User: How can a binder grip a site where tyrosines and aliphatic side chains lie among charged groups? It has to cover greasy surface without stranding polar atoms away from water. The target is an RCK N-terminal domain-containing protein from Campylobacter sputorum, possibly just one domain of it.

Target sequence: MQIIGDRLINYEPLTYTKNPSNLHEHIVFDYDEKNIQLALNSNLKFSLIVNDSYEAIMANALGAKFIIIKNENIIHEIQNLATYYLFDSKIAMIVNDKNDILRAIKLRIDAVIYRRAIKNGNF

Starting 89-residue minibinder: MSLSEEAQDKIRRKVRRQVDTGADLLRAIGAPPRSRKELKRAVLDELEALFEEHGRQGGFGLFSPETDRKMHAAALEAIRAIRAELRAQ

The predicted pose of the binder on its target:
Amino acid sequence: MQIIGDRLINYEPLTYTKNPSNLHEHIVFDYDEKNIQLALNSNLKFSLIVNDSYEAIMANALGAKFIIIKNENIIHEIQNLATYYLFDSKIAMIVNDKNDILRAIKLRIDAVIYRRAIKNGNF
Amino acid sequence: MSLSEEAQDKIRRKVRRQVDTGADLLRAIGAPPRSRKELKRAVLDELEALFEEHGRQGGFGLFSPETDRKMHAAALEAIRAIRAELRAQ
Repeated sequence: MQIIGDRLINYEPLTYTKNPSNLHEHIVFDYDEKNIQLALNSNLKFSLIVNDSYEAIMANALGAKFIIIKNENIIHEIQNLATYYLFDSKIAMIVNDKNDILRAIKLRIDAVIYRRAIKNGNF
Repeated sequence: MSLSEEAQDKIRRKVRRQVDTGADLLRAIGAPPRSRKELKRAVLDELEALFEEHGRQGGFGLFSPETDRKMHAAALEAIRAIRAELRAQ
């Protein structure tokens, strides 16, 4: 399990945006075909917030770094799919405290991202 | 027909990465003292169970049944190869 945003572990900051741009090194946005196309055309480093298995599959195929899932009801199923197909992208859970990390460990999630590591995001 | 040797090698590398990452996680969450070899074996058991469970169902419908079967077989072969490497250590 990878941990992003711990104060003792160096990490690349992530920036939530509704409009992909090269102003930030690693952008995060909601799954949207127009914005994905803009990110790909500009060769941007990006991660996607997804809501179902289809979006997770596409996010992996399109080269997202993290596949961020906010709905805990579906994250275990999508993590199993990602493991079964040996995704290069990492399934990620947004965490705020130790209890969130313990849940992510129980669900065997690839990565946890502290909420503080994502600028401009209100999760 | 089987996947290409390059595709099989790619699958093996990915399975090995999953085993190493899983073993690191098991050590990090605290457990009875276990060697890294024992931790890797536990991850291999979990991965094999996951692959067999979903493989019997034809995967998740992402690929054709034939492609899914080939990928599934290659993943299980990778597990067997890594187990053999582990026993030789």

Reply: The binder meets the site with three helices and a loop. Each variant is compared with the parent, the best design so far. All structures, and all verdicts on whether an edit helps, hurts or changes nothing, are computed rather than measured.

User: What does F60A do in the binder's loop?

Reply: It ranks far worse. F60 rests against the target's N80, L81, Y84 and Y85, and its backbone hydrogen-bonds to Y85. With alanine, no reliable binding arrangement emerges, suggesting that the ring is an anchor.

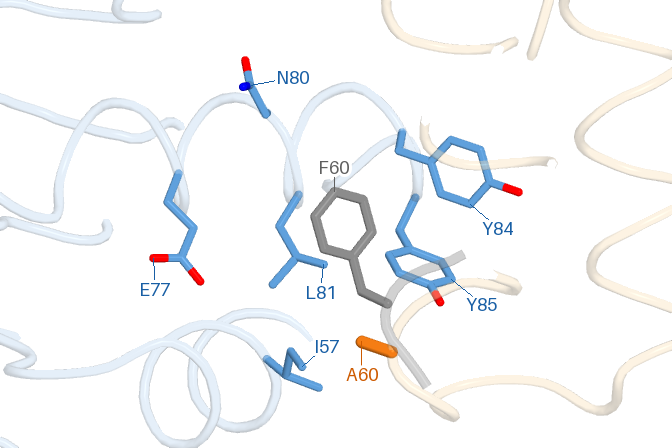
F60A, with the old side chain gray, the new one orange, and target residues including N80, L81, Y84 and Y85 blue. Throughout, dashed lines are the polar contacts of just the one model drawn; only those that persist from model to model count as bonds in the text.

User: And V15A, in helix 1?

Reply: Predicted affinity is lower. Valine packs against target L86, which alanine only grazes, and binder I11 loses its L86 contact too. The leucine is probably left less well covered.

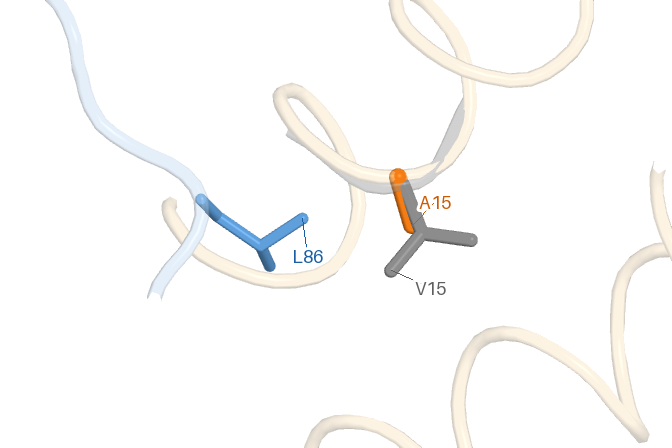
V15A beside target L86.

User: How about K14N next door?

Reply: This variant ranks far worse. Asparagine keeps the packing and backbone hydrogen bond with target L86 but loses the salt bridge to target D88. Binder K10 pairs with D88 instead, apparently without making up the loss.

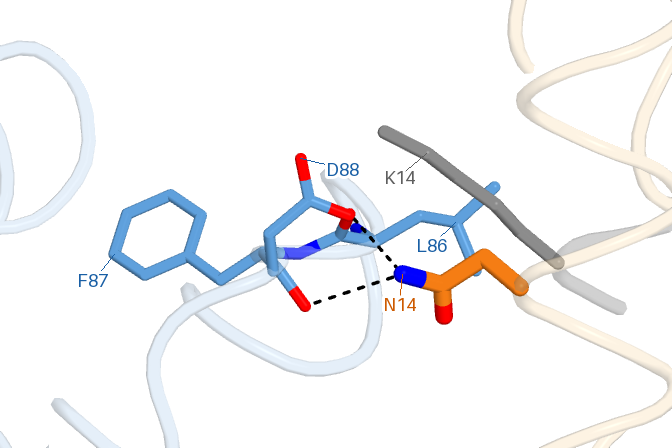
K14N with target L86, F87 and D88.

User: What comes of G55I in helix 2?

Reply: It ranks worse. Isoleucine packs against target Y84, which glycine hardly reaches, but binder V15 leaves target L86 and binder D68 loses its hydrogen bond to target Y85. The added bulk may shift the binder.

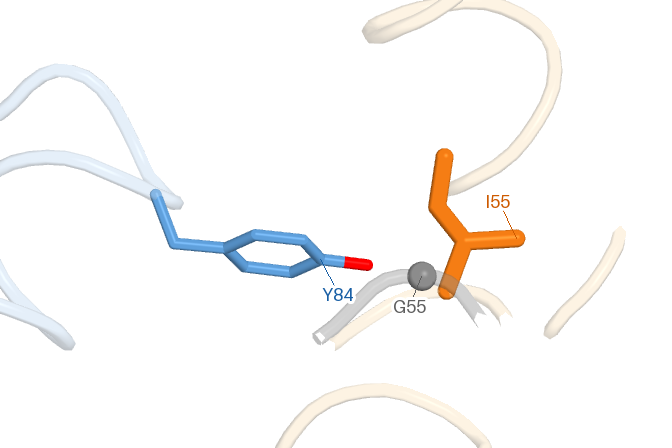
G55I beside target Y84.

User: Back in the loop, what about F60L?

Reply: Predicted affinity is far lower. Where phenylalanine spans target N80, L81, Y84 and Y85, leucine yields no dependable complex. Being hydrophobic seems insufficient here.

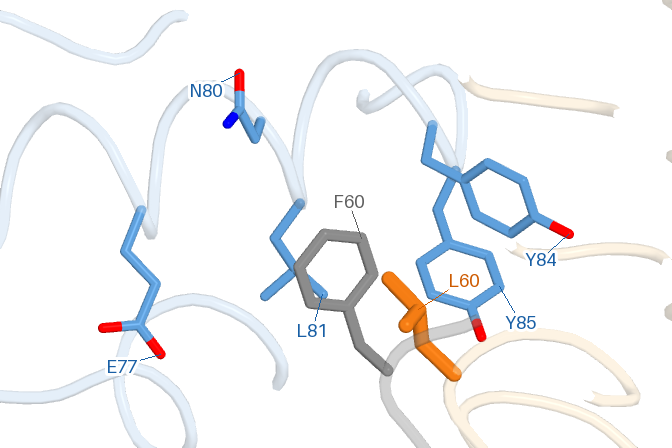
F60L with target N80, L81, Y84 and Y85.

User: And the neighboring G61W?

Reply: It ranks far worse. Glycine only brushes target Y85, and the tryptophan variant cannot be placed with confidence. The loop may need glycine's small size or backbone freedom.

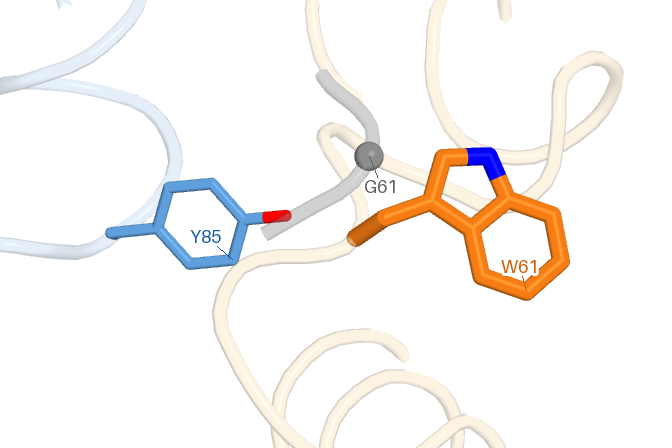
G61W beside target Y85.

User: What does L50A do in helix 2?

Reply: It lowers predicted affinity greatly. Leucine lies against target N80, T83 and Y84. Alanine gives no trustworthy docking, plausibly because a methyl group cannot fill that space.

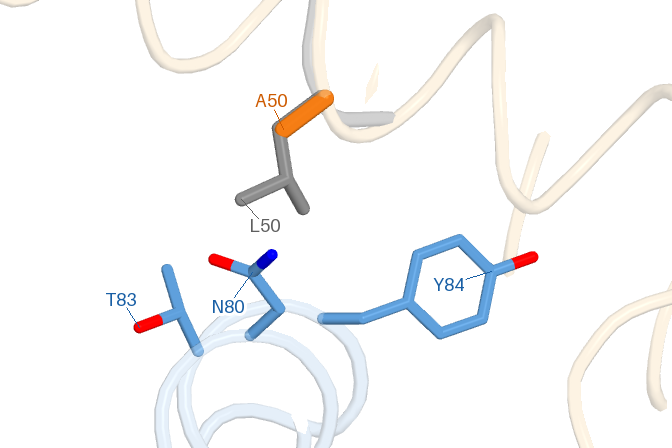
L50A, laid onto the parent's pose, with target N80, T83 and Y84.

User: How does M71V fare in helix 3?

Reply: It ranks worse. Methionine grazes target Y85, whereas valine makes no lasting target contact, and binder L50 loses touch with target Y84. Methionine may support the surrounding packing.

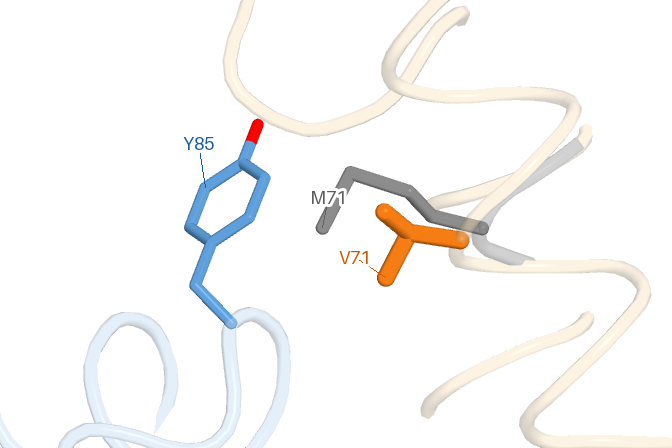
M71V near target Y85.

User: What about L50F in helix 2?

Reply: It ranks better and becomes the parent. Phenylalanine meets the same target residues as leucine, N80, T83 and Y84, and probably fills the space more fully, consistent with the alanine result. Binder R17 gains a salt bridge to target D88, and binder Q18 packs against target T83 and hydrogen-bonds to its backbone. Binder K14 gives up its hydrogen bond to target L86.

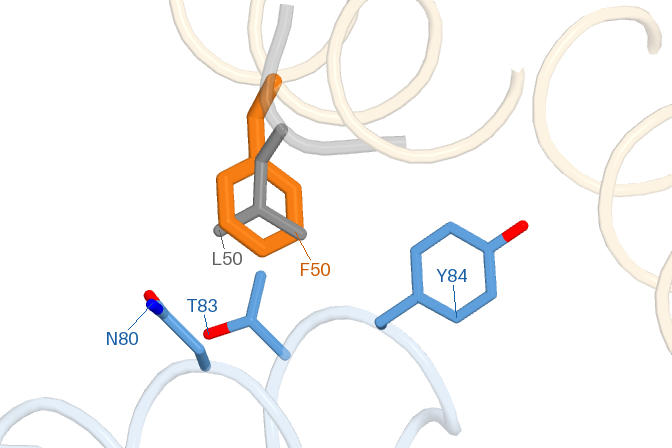
L50F with target N80, T83 and Y84.

User: What does R17P do in helix 1?

Reply: Predicted affinity is lower than the L50F parent's. Proline forfeits the salt bridge to target D88, and binder Q18 lets go of target T83, although binder K14 regains its hydrogen bond. Proline lacks a backbone NH, so it may also distort the helix.

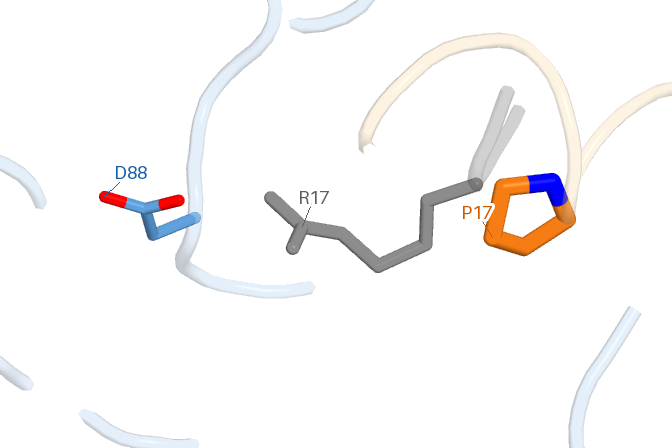
R17P near target D88.

User: And I29E in the same helix?

Reply: Predicted affinity is higher, so the parent now carries L50F/I29E. Like isoleucine, glutamate packs against target I105, but it adds a salt bridge to target R108. A carbon stem with a charged tip likely suits this mixed patch. Elsewhere, binder Q18 gains a hydrogen bond to the backbone of target A82, while binder L25 leaves I105.

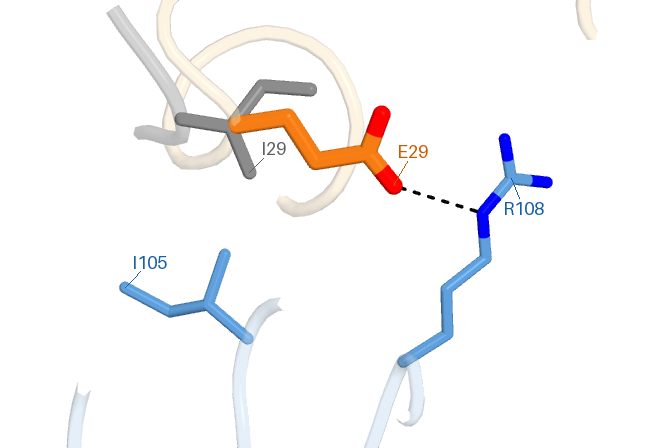
I29E with target I105 and R108, the old binder laid onto the new pose.

User: How does G59M fare in the loop?

Reply: It ranks far worse. Glycine skims target Y84 and Y85, while methionine presses against N80 and Y84. Binder D68 gains contact with Y84, but binder F51 loses it, and binder Q18 comes off target T83. The new side chain seems to disrupt the existing fit.

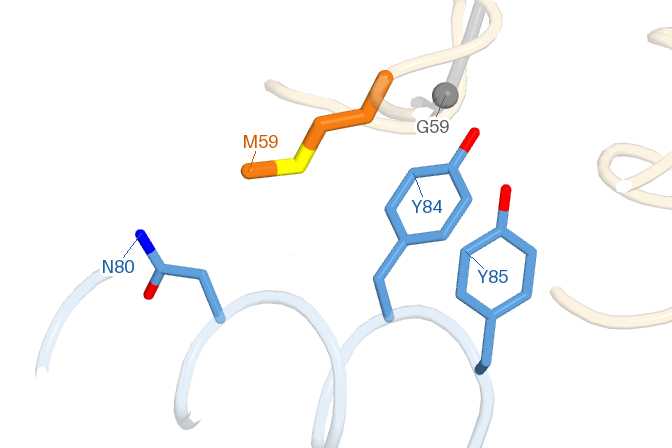
G59M with target N80, Y84 and Y85.

User: What about H72Y in helix 3?

Reply: Predicted affinity is essentially unchanged, and the parent stays. Histidine packs against target Y84 and tyrosine scarcely meets it, so this contact may contribute little.

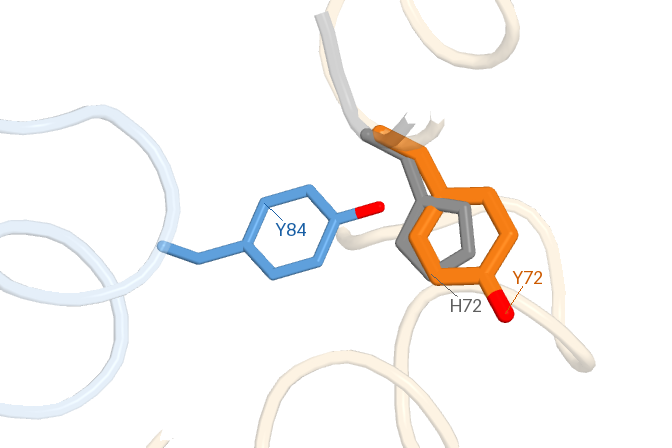
H72Y beside target Y84.

User: What does F60A do on this parent?

Reply: Again it ranks far worse. This time a complex is modelled, in which alanine keeps the backbone hydrogen bond to target Y85 but loses the ring's packing against N80, L81, Y84 and Y85. Binder V15 and Q18 also lose contacts, and gains elsewhere do not compensate. The side chain itself appears to matter.

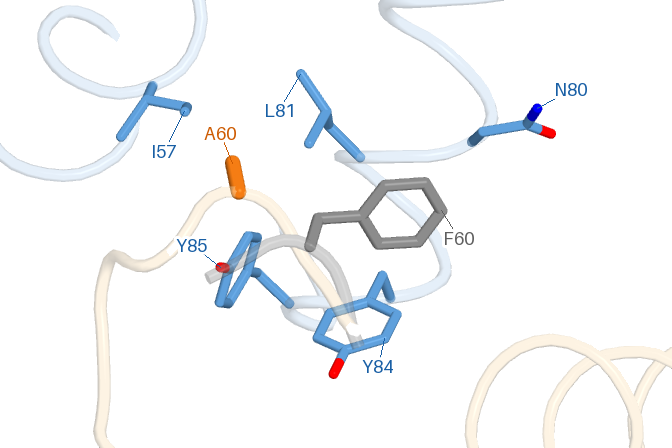
F60A with target I57, N80, L81, Y84 and Y85.

User: And R17K in helix 1?

Reply: Predicted affinity is far lower. Arginine pairs with target D88, but the lysine variant has no reliable placement despite keeping the charge. Arginine's reach or shape may matter, though the contacts do not explain why lysine costs more than proline did on the earlier parent.

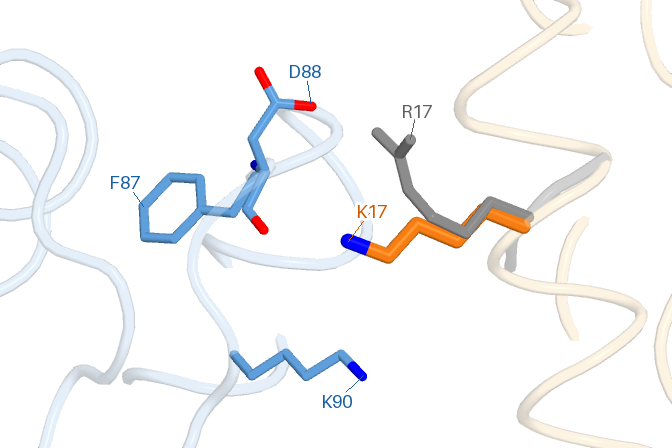
R17K, laid onto the parent's pose, with target F87, D88 and K90.

User: How about F60M in the loop?

Reply: It ranks worse. Methionine retains the packing against target N80, L81, Y84 and Y85 and the backbone hydrogen bond, so the contacts alone do not explain the drop. Taken with alanine and leucine, it suggests that a flat, rigid ring fits best.

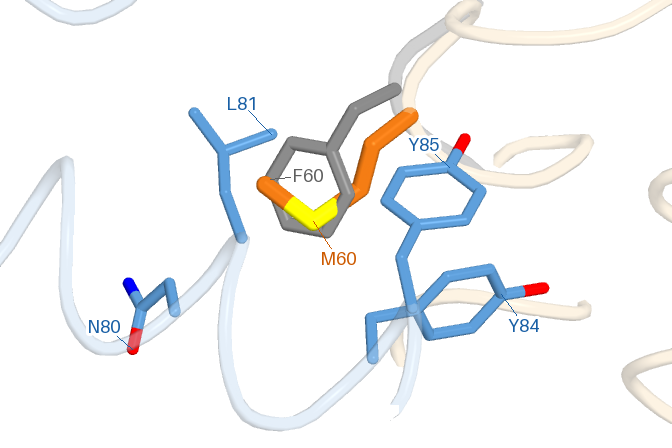
F60M with target N80, L81, Y84 and Y85.

User: What comes of T21Y in helix 1?

Reply: The variant ranks far worse. Threonine lightly touches target D110, while tyrosine only brushes target M1, R108 and I109. Binder M71 gains packing against target Y85, but binder Q18 loses target T83 and binder L25 loses M1. The large ring may nudge the helix out of place.

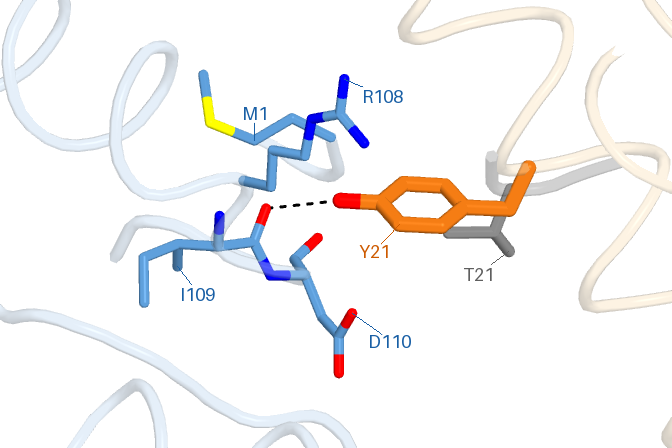
T21Y with target M1, R108, I109 and D110.

User: Which design is best overall?

Reply: The L50F/I29E design, which ranks far better than the start and has a confidently predicted interface.

Its sequence: MSLSEEAQDKIRRKVRRQVDTGADLLRAEGAPPRSRKELKRAVLDELEAFFEEHGRQGGFGLFSPETDRKMHAAALEAIRAIRAELRAQ

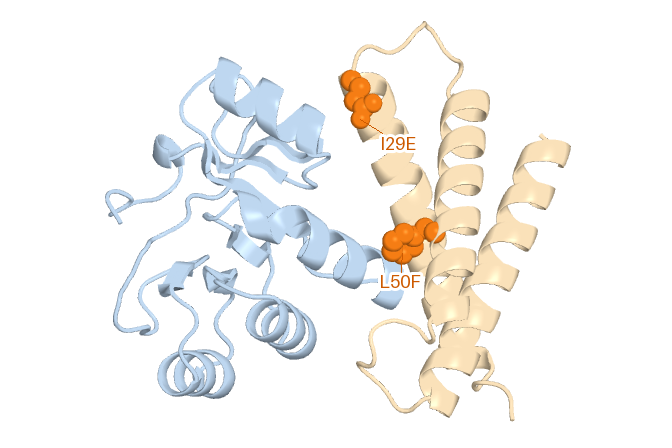
The final complex, with the target pale blue, the binder pale orange, and the L50F/I29E side chains as orange spheres.

User: So what does this target want from a binder?

Reply: The predictions favor aromatic rings against the target helix running from N80 to Y85. Phenylalanine outranks alanine and leucine at binder positions 50 and 60, and methionine too at 60. Nearby, binder V15 covers target L86 better than alanine does.

Around that core, they favor complementary charges: binder K14 and R17 facing target D88, and binder E29 joining E46 at target R108. Binder Q18 hydrogen-bonds to the target backbone, though no variant tests Q18 or E46 directly.

They disfavor shrinking the hydrophobic anchors, putting bulky residues in place of binder G55, G59, G61 or T21, and swapping M71 for valine or R17 for proline or even lysine. An added contact is worth pursuing only after checking what it displaces elsewhere in the modelled interface.